Substitutions in a minibinder against a Poribacteria alcohol dehydrogenase-like protein

The target was the alcohol dehydrogenase-like N-terminal domain-containing protein from Poribacteria bacterium.

Target sequence: MRSARISLFHGSNQPFEIYECGLGPSDAGEVLVRVNLATICGSDLHTFAGRRTSPIPCILGHEAVGQVAESTNTTDFNGSPLKEGDRITWSIISSCGTCLNCAYYQLPQKCETLLKYGHAQRALPRDLNGGFAQYIRLQPGTAIFRLPDSMADSESVSLNCALSTS

Starting minibinder: GSYRQKIRNLEEILLFISAPPIFIIRDPSFIESLLANPNVEVLSKDGNTITVRNKVTGKEFRVTKRVEDGEVVVEIERL

Computed backbone of the complex, before any changes:
């Protein structure tokens, strides 16, 4: 059974907890991603320092790139099928697309069931919702962007932020 | 996984298990905090790149200061 090394944030003034956990099976519409590169940015530092609140425990890290490890019948932002090995980045949120804020007001960042990667409570062992881990499990409703073949991972992490605003 | 490590600050996460093999740090002052950590040993220096070792785990890292899209960043790569 495959495992992931993860880092858990338990609140400011608490040590980070780093350990291996089992991945478990993926549900329909999820994409399991092997994280190749993650960014530590100012909001992560603010959360660590206690200047921003965060659900606890959580896996921090909201800017990352990686390769698809498991994906069946899922597509990127343009509707193209995803397959194992595809190099991707993704939006910092997952949104349902059907609630009032998503569909009527076209405000997915206000989704009634919004999940923010790097800022979500880890409630179950299978919940892999942050980039400071070997794997992240993307939920249905995440915008997924394919990286150009010519772009290095290190060049593409800032693209994540720019694309998530479009 | 059967083991757990407790760390005291964010920069140590990169030293102990580096879950992704590469991190991009968008805070250039981070390198000063990393190098001030007593568990960090500098192995070599070549221009804007240093190689460091976590004295507790033995893991080695390449640390490079560079420009990305007009912004100075610190790249840390697990070797």
């Amino acid at each position: 059974m495959r495992s992931a090394r993860i880092s858990l944030f338990h609140g400011s003034n608490q040590p980070f907890e780093i350990y291996e956990c089992g991945l478990g099976p993926s549900d329909a519409g999820e994409v399991l991603v092997r994280v190749n590169l993650a960014t530590i940015c100012g909001s992560d530092l603010h959360t660590f320092a206690g200047r921003r609140t965060s659900p606890i425990p959580c896996i921090l890290g909201h800017e990352a790139v990686g390769q698809v490890a498991e994906s069946t019948n899922t597509t990127d932002f343009n509707g193209s099928p995803l397959k194992e090995g595809d190099r991707i980045t993704w939006s910092i949120i997952s949104s349902c697309g059907t609630c009032l804020n998503c569909a009527y007001y076209q405000l997915p960042q206000k989704c009634e069931t919004l999940l923010k990667y790097g800022h979500a409570q880890r409630a179950l062992p299978r919940d892999l919702n942050g980039g400071f881990a070997q794997y992240i499990r993307l939920q249905p409703g995440t915008a997924i962007f394919r990286l150009p073949d010519s772009m290095a991972d290190s060049e593409s992490v800032s693209l994540n932020c720019a694309l998530s605003t479009s | 996984g059967s083991y757990r490590q407790k760390i005291r600050n964010l920069e140590e996460i990169l030293l102990f298990i580096s879950a992704p093999p590469i991190f991009i740090i968008r805070d250039p002052s981070f390198i000063e905090s990393l190098l001030a950590n007593p568990n960090v040993e500098v192995l070599s220096k070549d221009g804007n790149t240093i190689t460091v070792r976590n004295k507790v785990t033995g893991k080695e890292f390449r640390v490079t200061k560079r420009v990305e899209d007009g912004e100075v960043v610190v790249e840390i790569e697990r070797l």

All structures and binding effects described here were computed rather than measured.

1. The first mutant was Q5E/L10M/S18E. In the starting design, the initial reference, binder Gln5 made a backbone hydrogen bond with target Ile18, Leu10 lay against target Phe16, Ile40, Leu45 and Phe48, and Ser18 had no consistent partner. Together, the substitutions greatly tightened predicted binding, and this mutant became the reference. Glu5 and Met10 kept the old contacts, Glu18 grazed target Arg5, and the backbone of binder Phe16 and Ile17 gained hydrogen bonds to that arginine. Negative charge near it plausibly helped, although the three effects could not be separated.

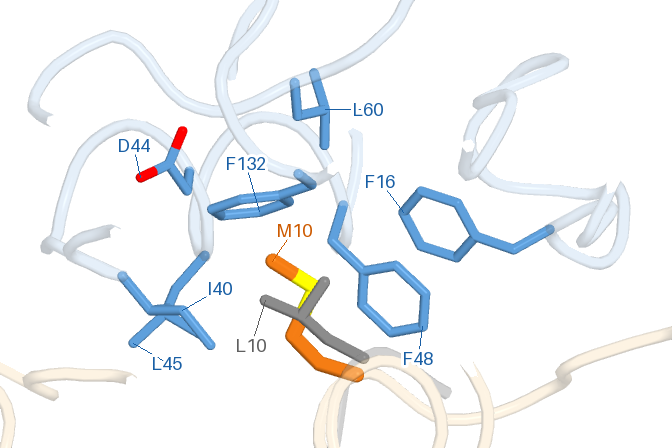
L10M among target Phe16, Ile40, Leu45 and Phe48, with the old side chain gray, the new one orange and target residues blue. These views use one predicted model apiece and draw its polar contacts as dashes; the text follows the consensus of the predictions, so the two can differ.

2. I22L changed a residue in the binder's second strand that made backbone hydrogen bonds with target Asn36 and Ala38 and rested on Leu37. The predicted interface was worse than that of the reference. Leu22 kept those contacts, so nothing local explained the drop, though the backbone bonds from binder Phe16 and Ile17 to target Arg5 disappeared.

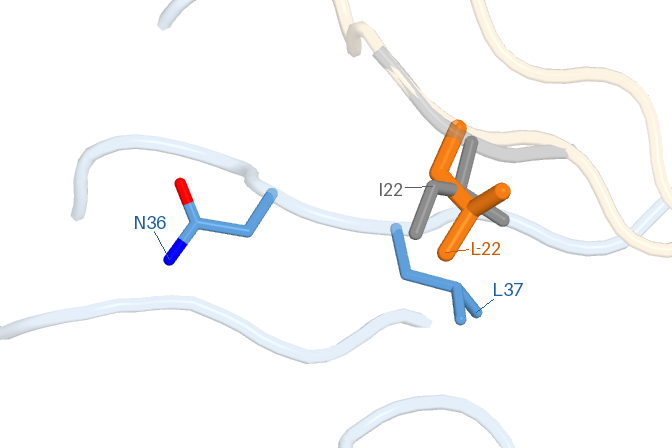
I22L beside target Asn36 and Leu37.

3. I13L altered a residue in the binder's first helix that touched target Ser7 and Phe16. It was predicted to strengthen binding and was carried forward. Leu13 kept both partners and also reached target Ile18, suggesting that moving the side chain's branch outward suited this largely hydrophobic patch.

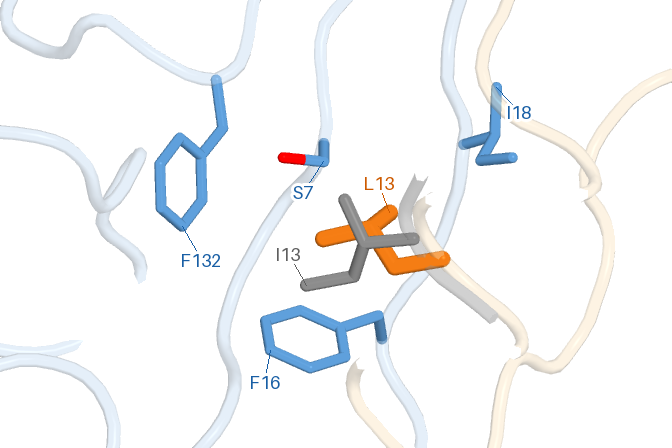
I13L with target Ser7, Phe16, Ile18 and Phe132.

4. In F16Y/P20V/D69E, the replaced loop proline had lain along target Val35 to Ala38 and Phe132, while binder Phe16 and Asp69 had only brushed target Ile18 and Ser158, respectively. The modelled effect was to weaken binding, so the reference stayed. Tyr16 skimmed target Arg5 and Ile18, and Glu69 hydrogen-bonded to target Ser158, but Val20 retained only Val35 and Leu37. Binder Ile7 also lost its backbone bond to target Phe16. Losing the proline's fit and rigidity was a plausible cause, though not an isolated one.

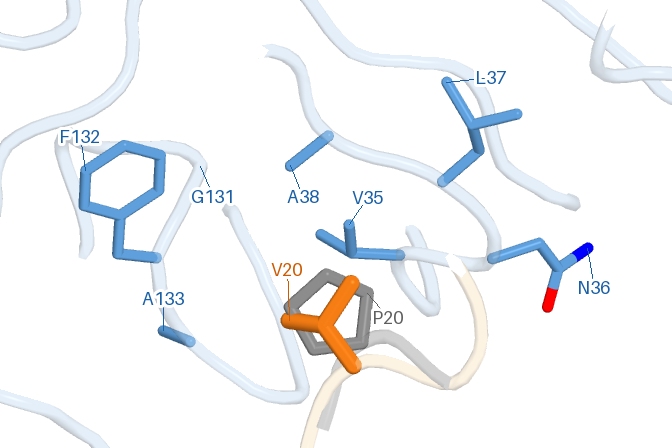
P20V against target Val35, Asn36, Leu37, Ala38 and Phe132.

5. E18K reversed the charge of a binder loop residue that now rested against target Arg5. Predicted binding was much lower, and Glu18 was retained. Lys18 still lay against the arginine, bringing two positive charges together, so repulsion was the likely penalty.

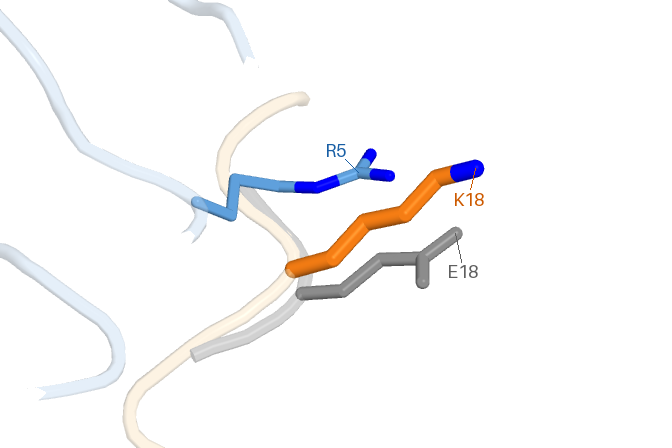
E18K next to target Arg5.

6. F16E replaced an aromatic residue in the binder's first helix that had only a glancing contact with target Ile18. In the model, this mutant engaged the target less strongly than the reference did. Glu16 made only faint contact with target Arg5 and Ile18 and formed no salt bridge. The contacts did not explain the loss; perhaps the ring supported the binder's own structure.

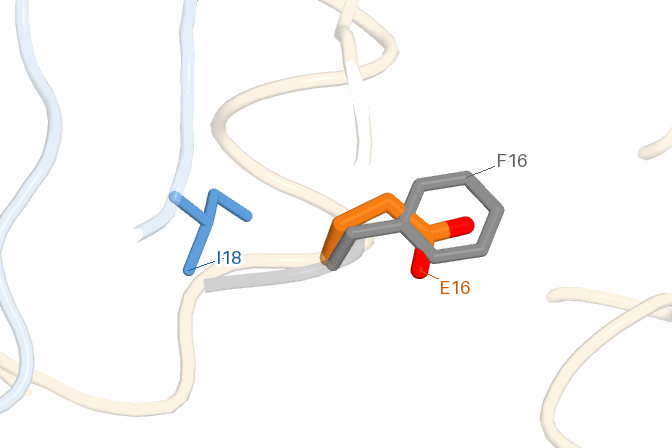
F16E near target Ile18.

7. I17L changed a binder loop residue that lightly touched target Arg5, Ser7, Ile18 and Phe132. Built into the reference, it roughly preserved predicted binding and was not kept. Leu17 sat more closely against all of these, added target Ile6 and hydrogen-bonded through its backbone to Arg5. Binder Glu18 lost its contact with that arginine, which may have offset the gains.

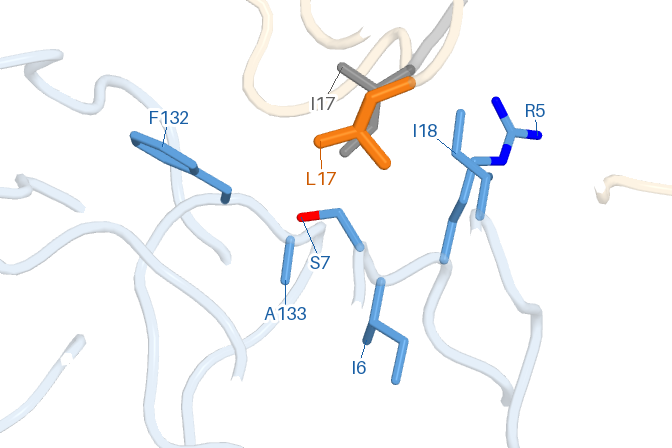
I17L among target Arg5, Ile6, Ser7, Ile18 and Phe132.

8. I22G removed the binder side chain that rested on target Leu37, at a position whose backbone paired with target Asn36 and Ala38. The computed interface was far worse than that of the reference. Gly22 held only the bond to Ala38. Glycine offers no side chain to bury and favors strands poorly, so it probably cost both packing and backbone order.

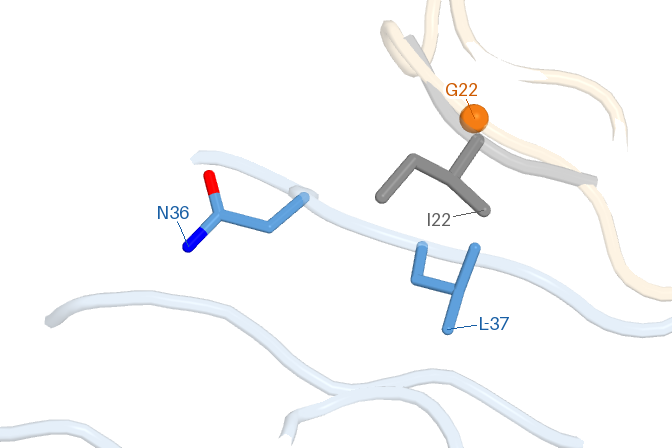
I22G beside target Asn36 and Leu37.

9. L13A shortened the binder helix residue that covered target Ser7, Phe16 and Ile18. It was predicted to weaken binding sharply and was discarded. Ala13 reached only target Phe16, and binder Ile22 lost its backbone bond with target Asn36. Taken with I13L, this suggested that the position rewarded a side chain able to span the whole patch.

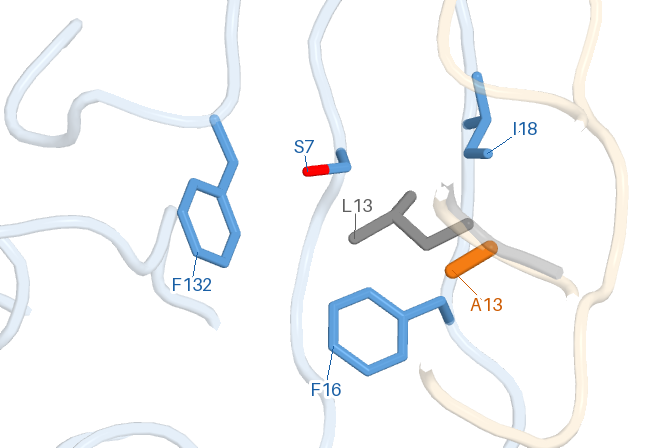
L13A with target Ser7, Phe16, Ile18 and Phe132.

10. I7V trimmed a residue in the binder's first strand that paired with the backbone of target Phe16 and leaned on target Phe16 and Ile18. Its computed effect was to strengthen binding, and the mutant became the reference. Val7 made the same contacts, which left the gain unexplained. Valine keeps the beta branching that suits a strand, and its smaller size may have fitted more easily.

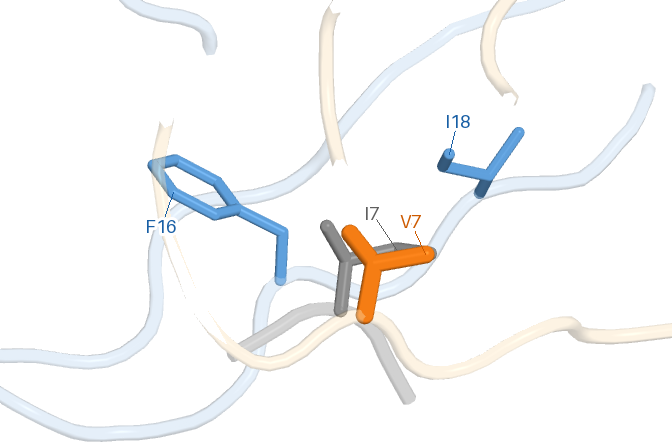
I7V against target Phe16 and Ile18.

11. I17L was tried on the Val7 reference, where binder Ile17 touched target Ser7 and Ile18 and its backbone bonded to target Arg5. Predicted binding held about steady, and the reference was unchanged. Leu17 added packing against target Arg5, Ile6 and Phe132, while binder Leu14 lost touch with target Ile40. Again, a broader local footprint did not improve the design as a whole.

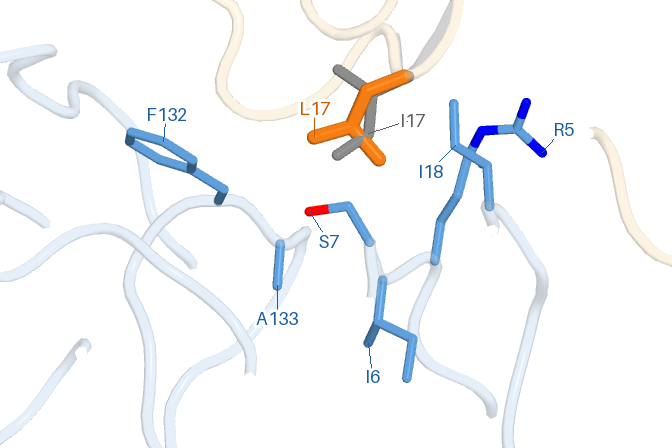
I17L with target Arg5, Ile6, Ser7, Ile18 and Phe132.

12. I22L was also retried, with binder Ile22 still bonded to target Asn36 and Ala38 and resting on Leu37. The mutant was predicted to engage the target about as strongly as the reference did, and was not adopted. Leu22 reproduced those contacts, with mixed gains and losses elsewhere. Its earlier penalty may have depended on the surrounding sequence, but leucine offered no advantage in either setting.

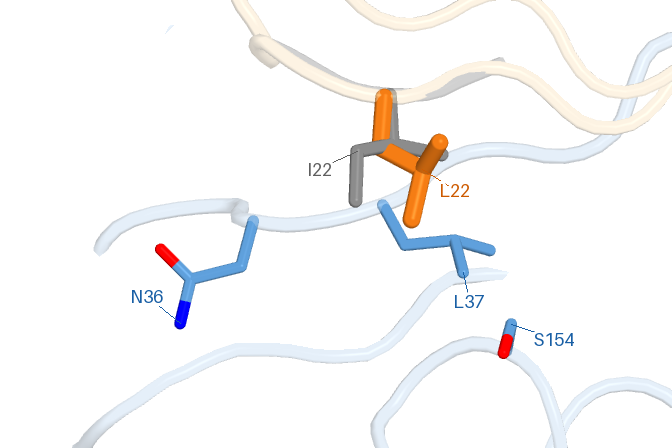
I22L with target Asn36, Leu37 and Ser154.

13. F16D/I17L/I22L changed the two binder residues whose backbones bonded to target Arg5, along with the strand residue on target Leu37. Introduced together, the substitutions loosened predicted binding and were dropped. Asp16 kept its backbone bond and both leucines made their earlier contacts, while binder Asn9 and Arg26 lost target Phe48 and Thr39, respectively. Each leucine alone had been neutral on this reference and F16E had been unfavorable, so F16D was the main suspect, although it was never tested alone.

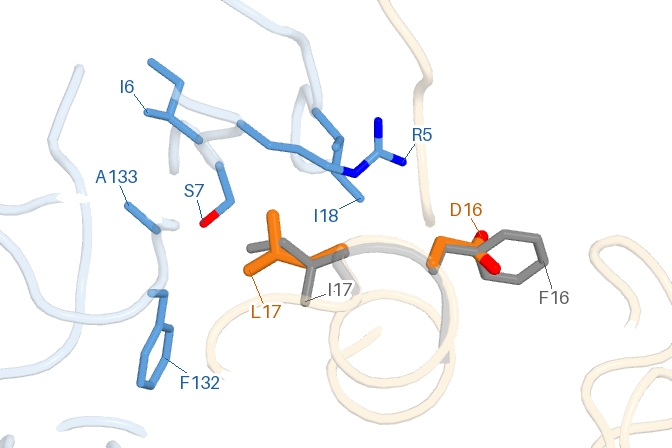
I17L and F16D near target Arg5, Ser7, Ile18 and Phe132.

14. M10Q/P20Y/F23L involved binder Met10, which touched target Phe16, Ile40 and Phe132, Pro20, which lay along target Val35 to Ala38, and Phe23, which covered target Ala38, Ile40 and Phe132. Predicted binding was far lower than for the reference. The mutant could not be placed reliably on the target, so its contacts were unknown. A polar amide on a hydrophobic patch, a bulky ring in place of proline and a smaller side chain at position 23 could each have contributed.

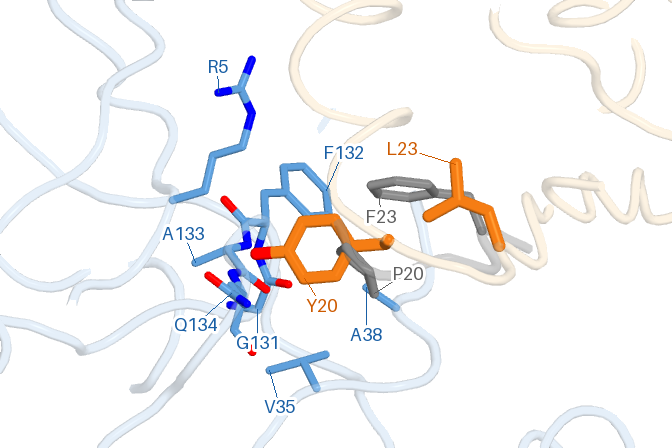
P20Y and F23L laid onto the earlier design's pose, near target Val35, Ala38, Phe132 and Gln134.

15. R4V replaced a binder loop residue that formed a salt bridge with target Glu17 and lay against Tyr19. It was predicted to leave binding essentially unchanged and was not carried forward. Val4 kept the tyrosine contact, but the salt bridge went, as did one between binder Glu5 and target Arg5. These ion pairs apparently contributed little, as often happens when water competes for the charges.

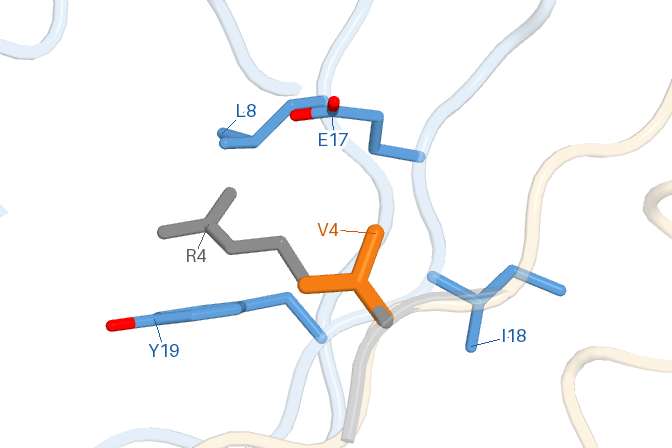
R4V beside target Glu17 and Tyr19.

16. V52I enlarged a residue in the binder's fourth strand that had no lasting contact with the target. The modelled effect was to leave binding about as it was, so Val52 stayed. Ile52 also made no stable contact, which probably explained the tolerance, although some contacts shifted around target Arg5, Ile18 and Ser158.

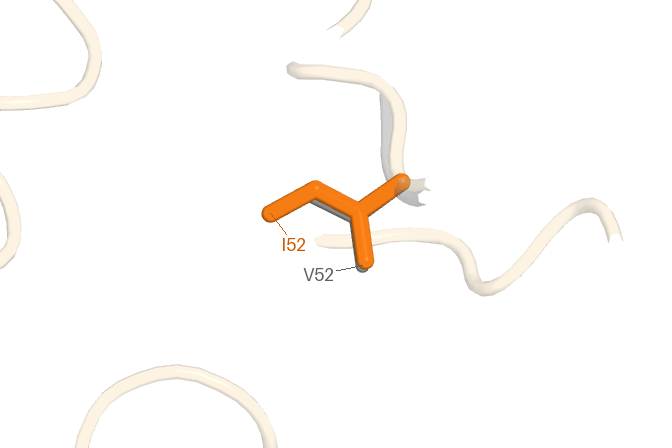
V52I, with no target residue close enough to be drawn.

17. Y3E changed a residue near the binder's N terminus that only skimmed target Ile18, Tyr19 and Glu20. Computed binding was roughly steady, and the reference stood. Glu3 still brushed Ile18 and Tyr19, suggesting that this position was too loosely engaged for ring or charge to matter much.

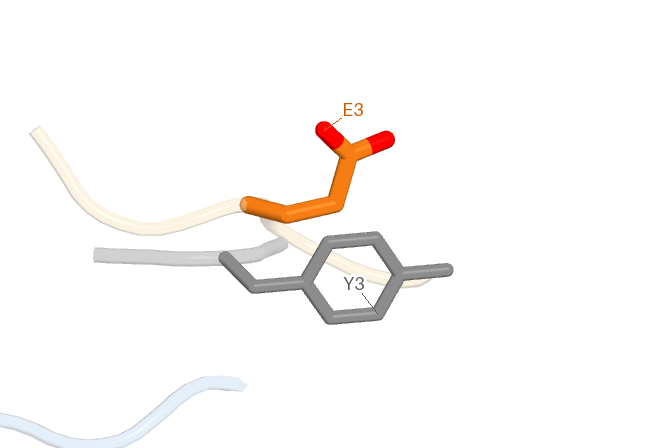
Y3E, with no target residue near enough to be shown.

18. E5L/L13E/I22G replaced binder Glu5, which formed a salt bridge with target Arg5 and a backbone bond with Ile18, Leu13, which covered target Ser7, Phe16 and Ile18, and Ile22, which lay along target Asn36 to Ala38. This mutant was predicted to engage the target far less strongly than the reference did. No dependable binding arrangement emerged. I22G alone had been very damaging on an earlier reference, and a carboxylate on the hydrophobic patch probably added to the harm, but each substitution's share remained unknown.

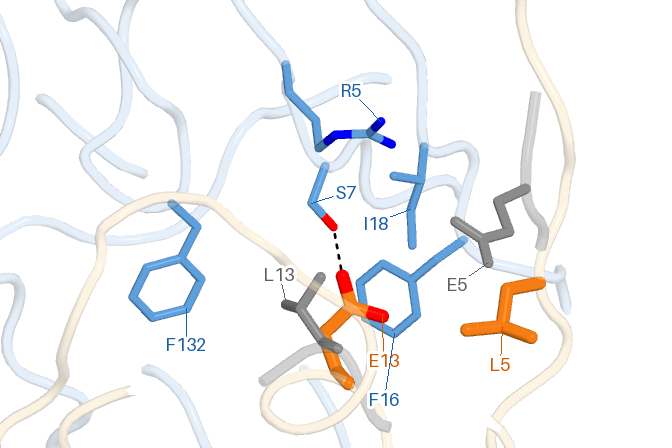
L13E and E5L with target Arg5, Ser7, Phe16, Ile18 and Phe132.

The best design overall was mutant 10, which carried Q5E/I7V/L10M/I13L/S18E. It was predicted to bind far better than the starting design, and its interface was modelled with confidence.

Final sequence: GSYREKVRNMEELLLFIEAPPIFIIRDPSFIESLLANPNVEVLSKDGNTITVRNKVTGKEFRVTKRVEDGEVVVEIERL

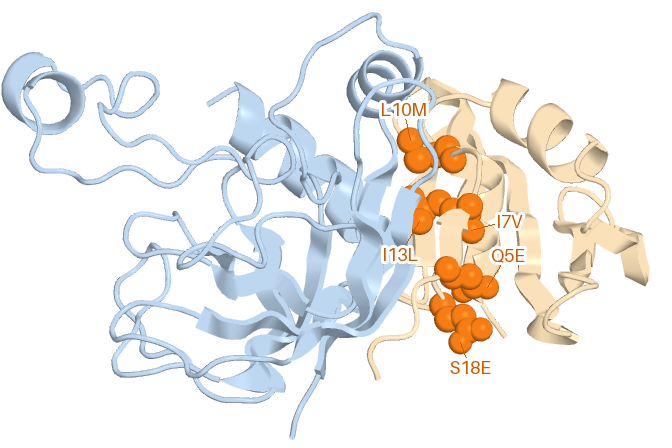
The whole final complex, with the target pale blue, the binder pale orange and the side chains that differ from the start as orange spheres.

Overall, the predictions favored a binder that paired backbones with the target in two places: binder positions 5 and 7 with target Ile18 and Phe16, and positions 22 and 24 with target Asn36, Ala38 and Ile40. Beta-branched side chains suited these strands, with valine preferred at 7 and isoleucine at least as good as leucine at 22. Nonpolar binder residues covered the neighboring surface: Met10 and Phe23 on target Ile40 and Phe132, Pro20 along target Val35 to Ala38, and Leu13 across target Ser7, Phe16 and Ile18. Of those four, only Leu13 was supported by single substitutions. Near target Arg5, the favored binder had glutamate at 18, phenylalanine at 16, and either isoleucine or leucine at 17.

The predictions most clearly disfavored lysine at binder position 18, alanine at 13 and glycine at 22, and to a lesser degree an acidic residue at 16. Positions 3, 4 and 52 tolerated the substitutions tried, making them the likeliest places to vary the binder at little cost in predicted binding.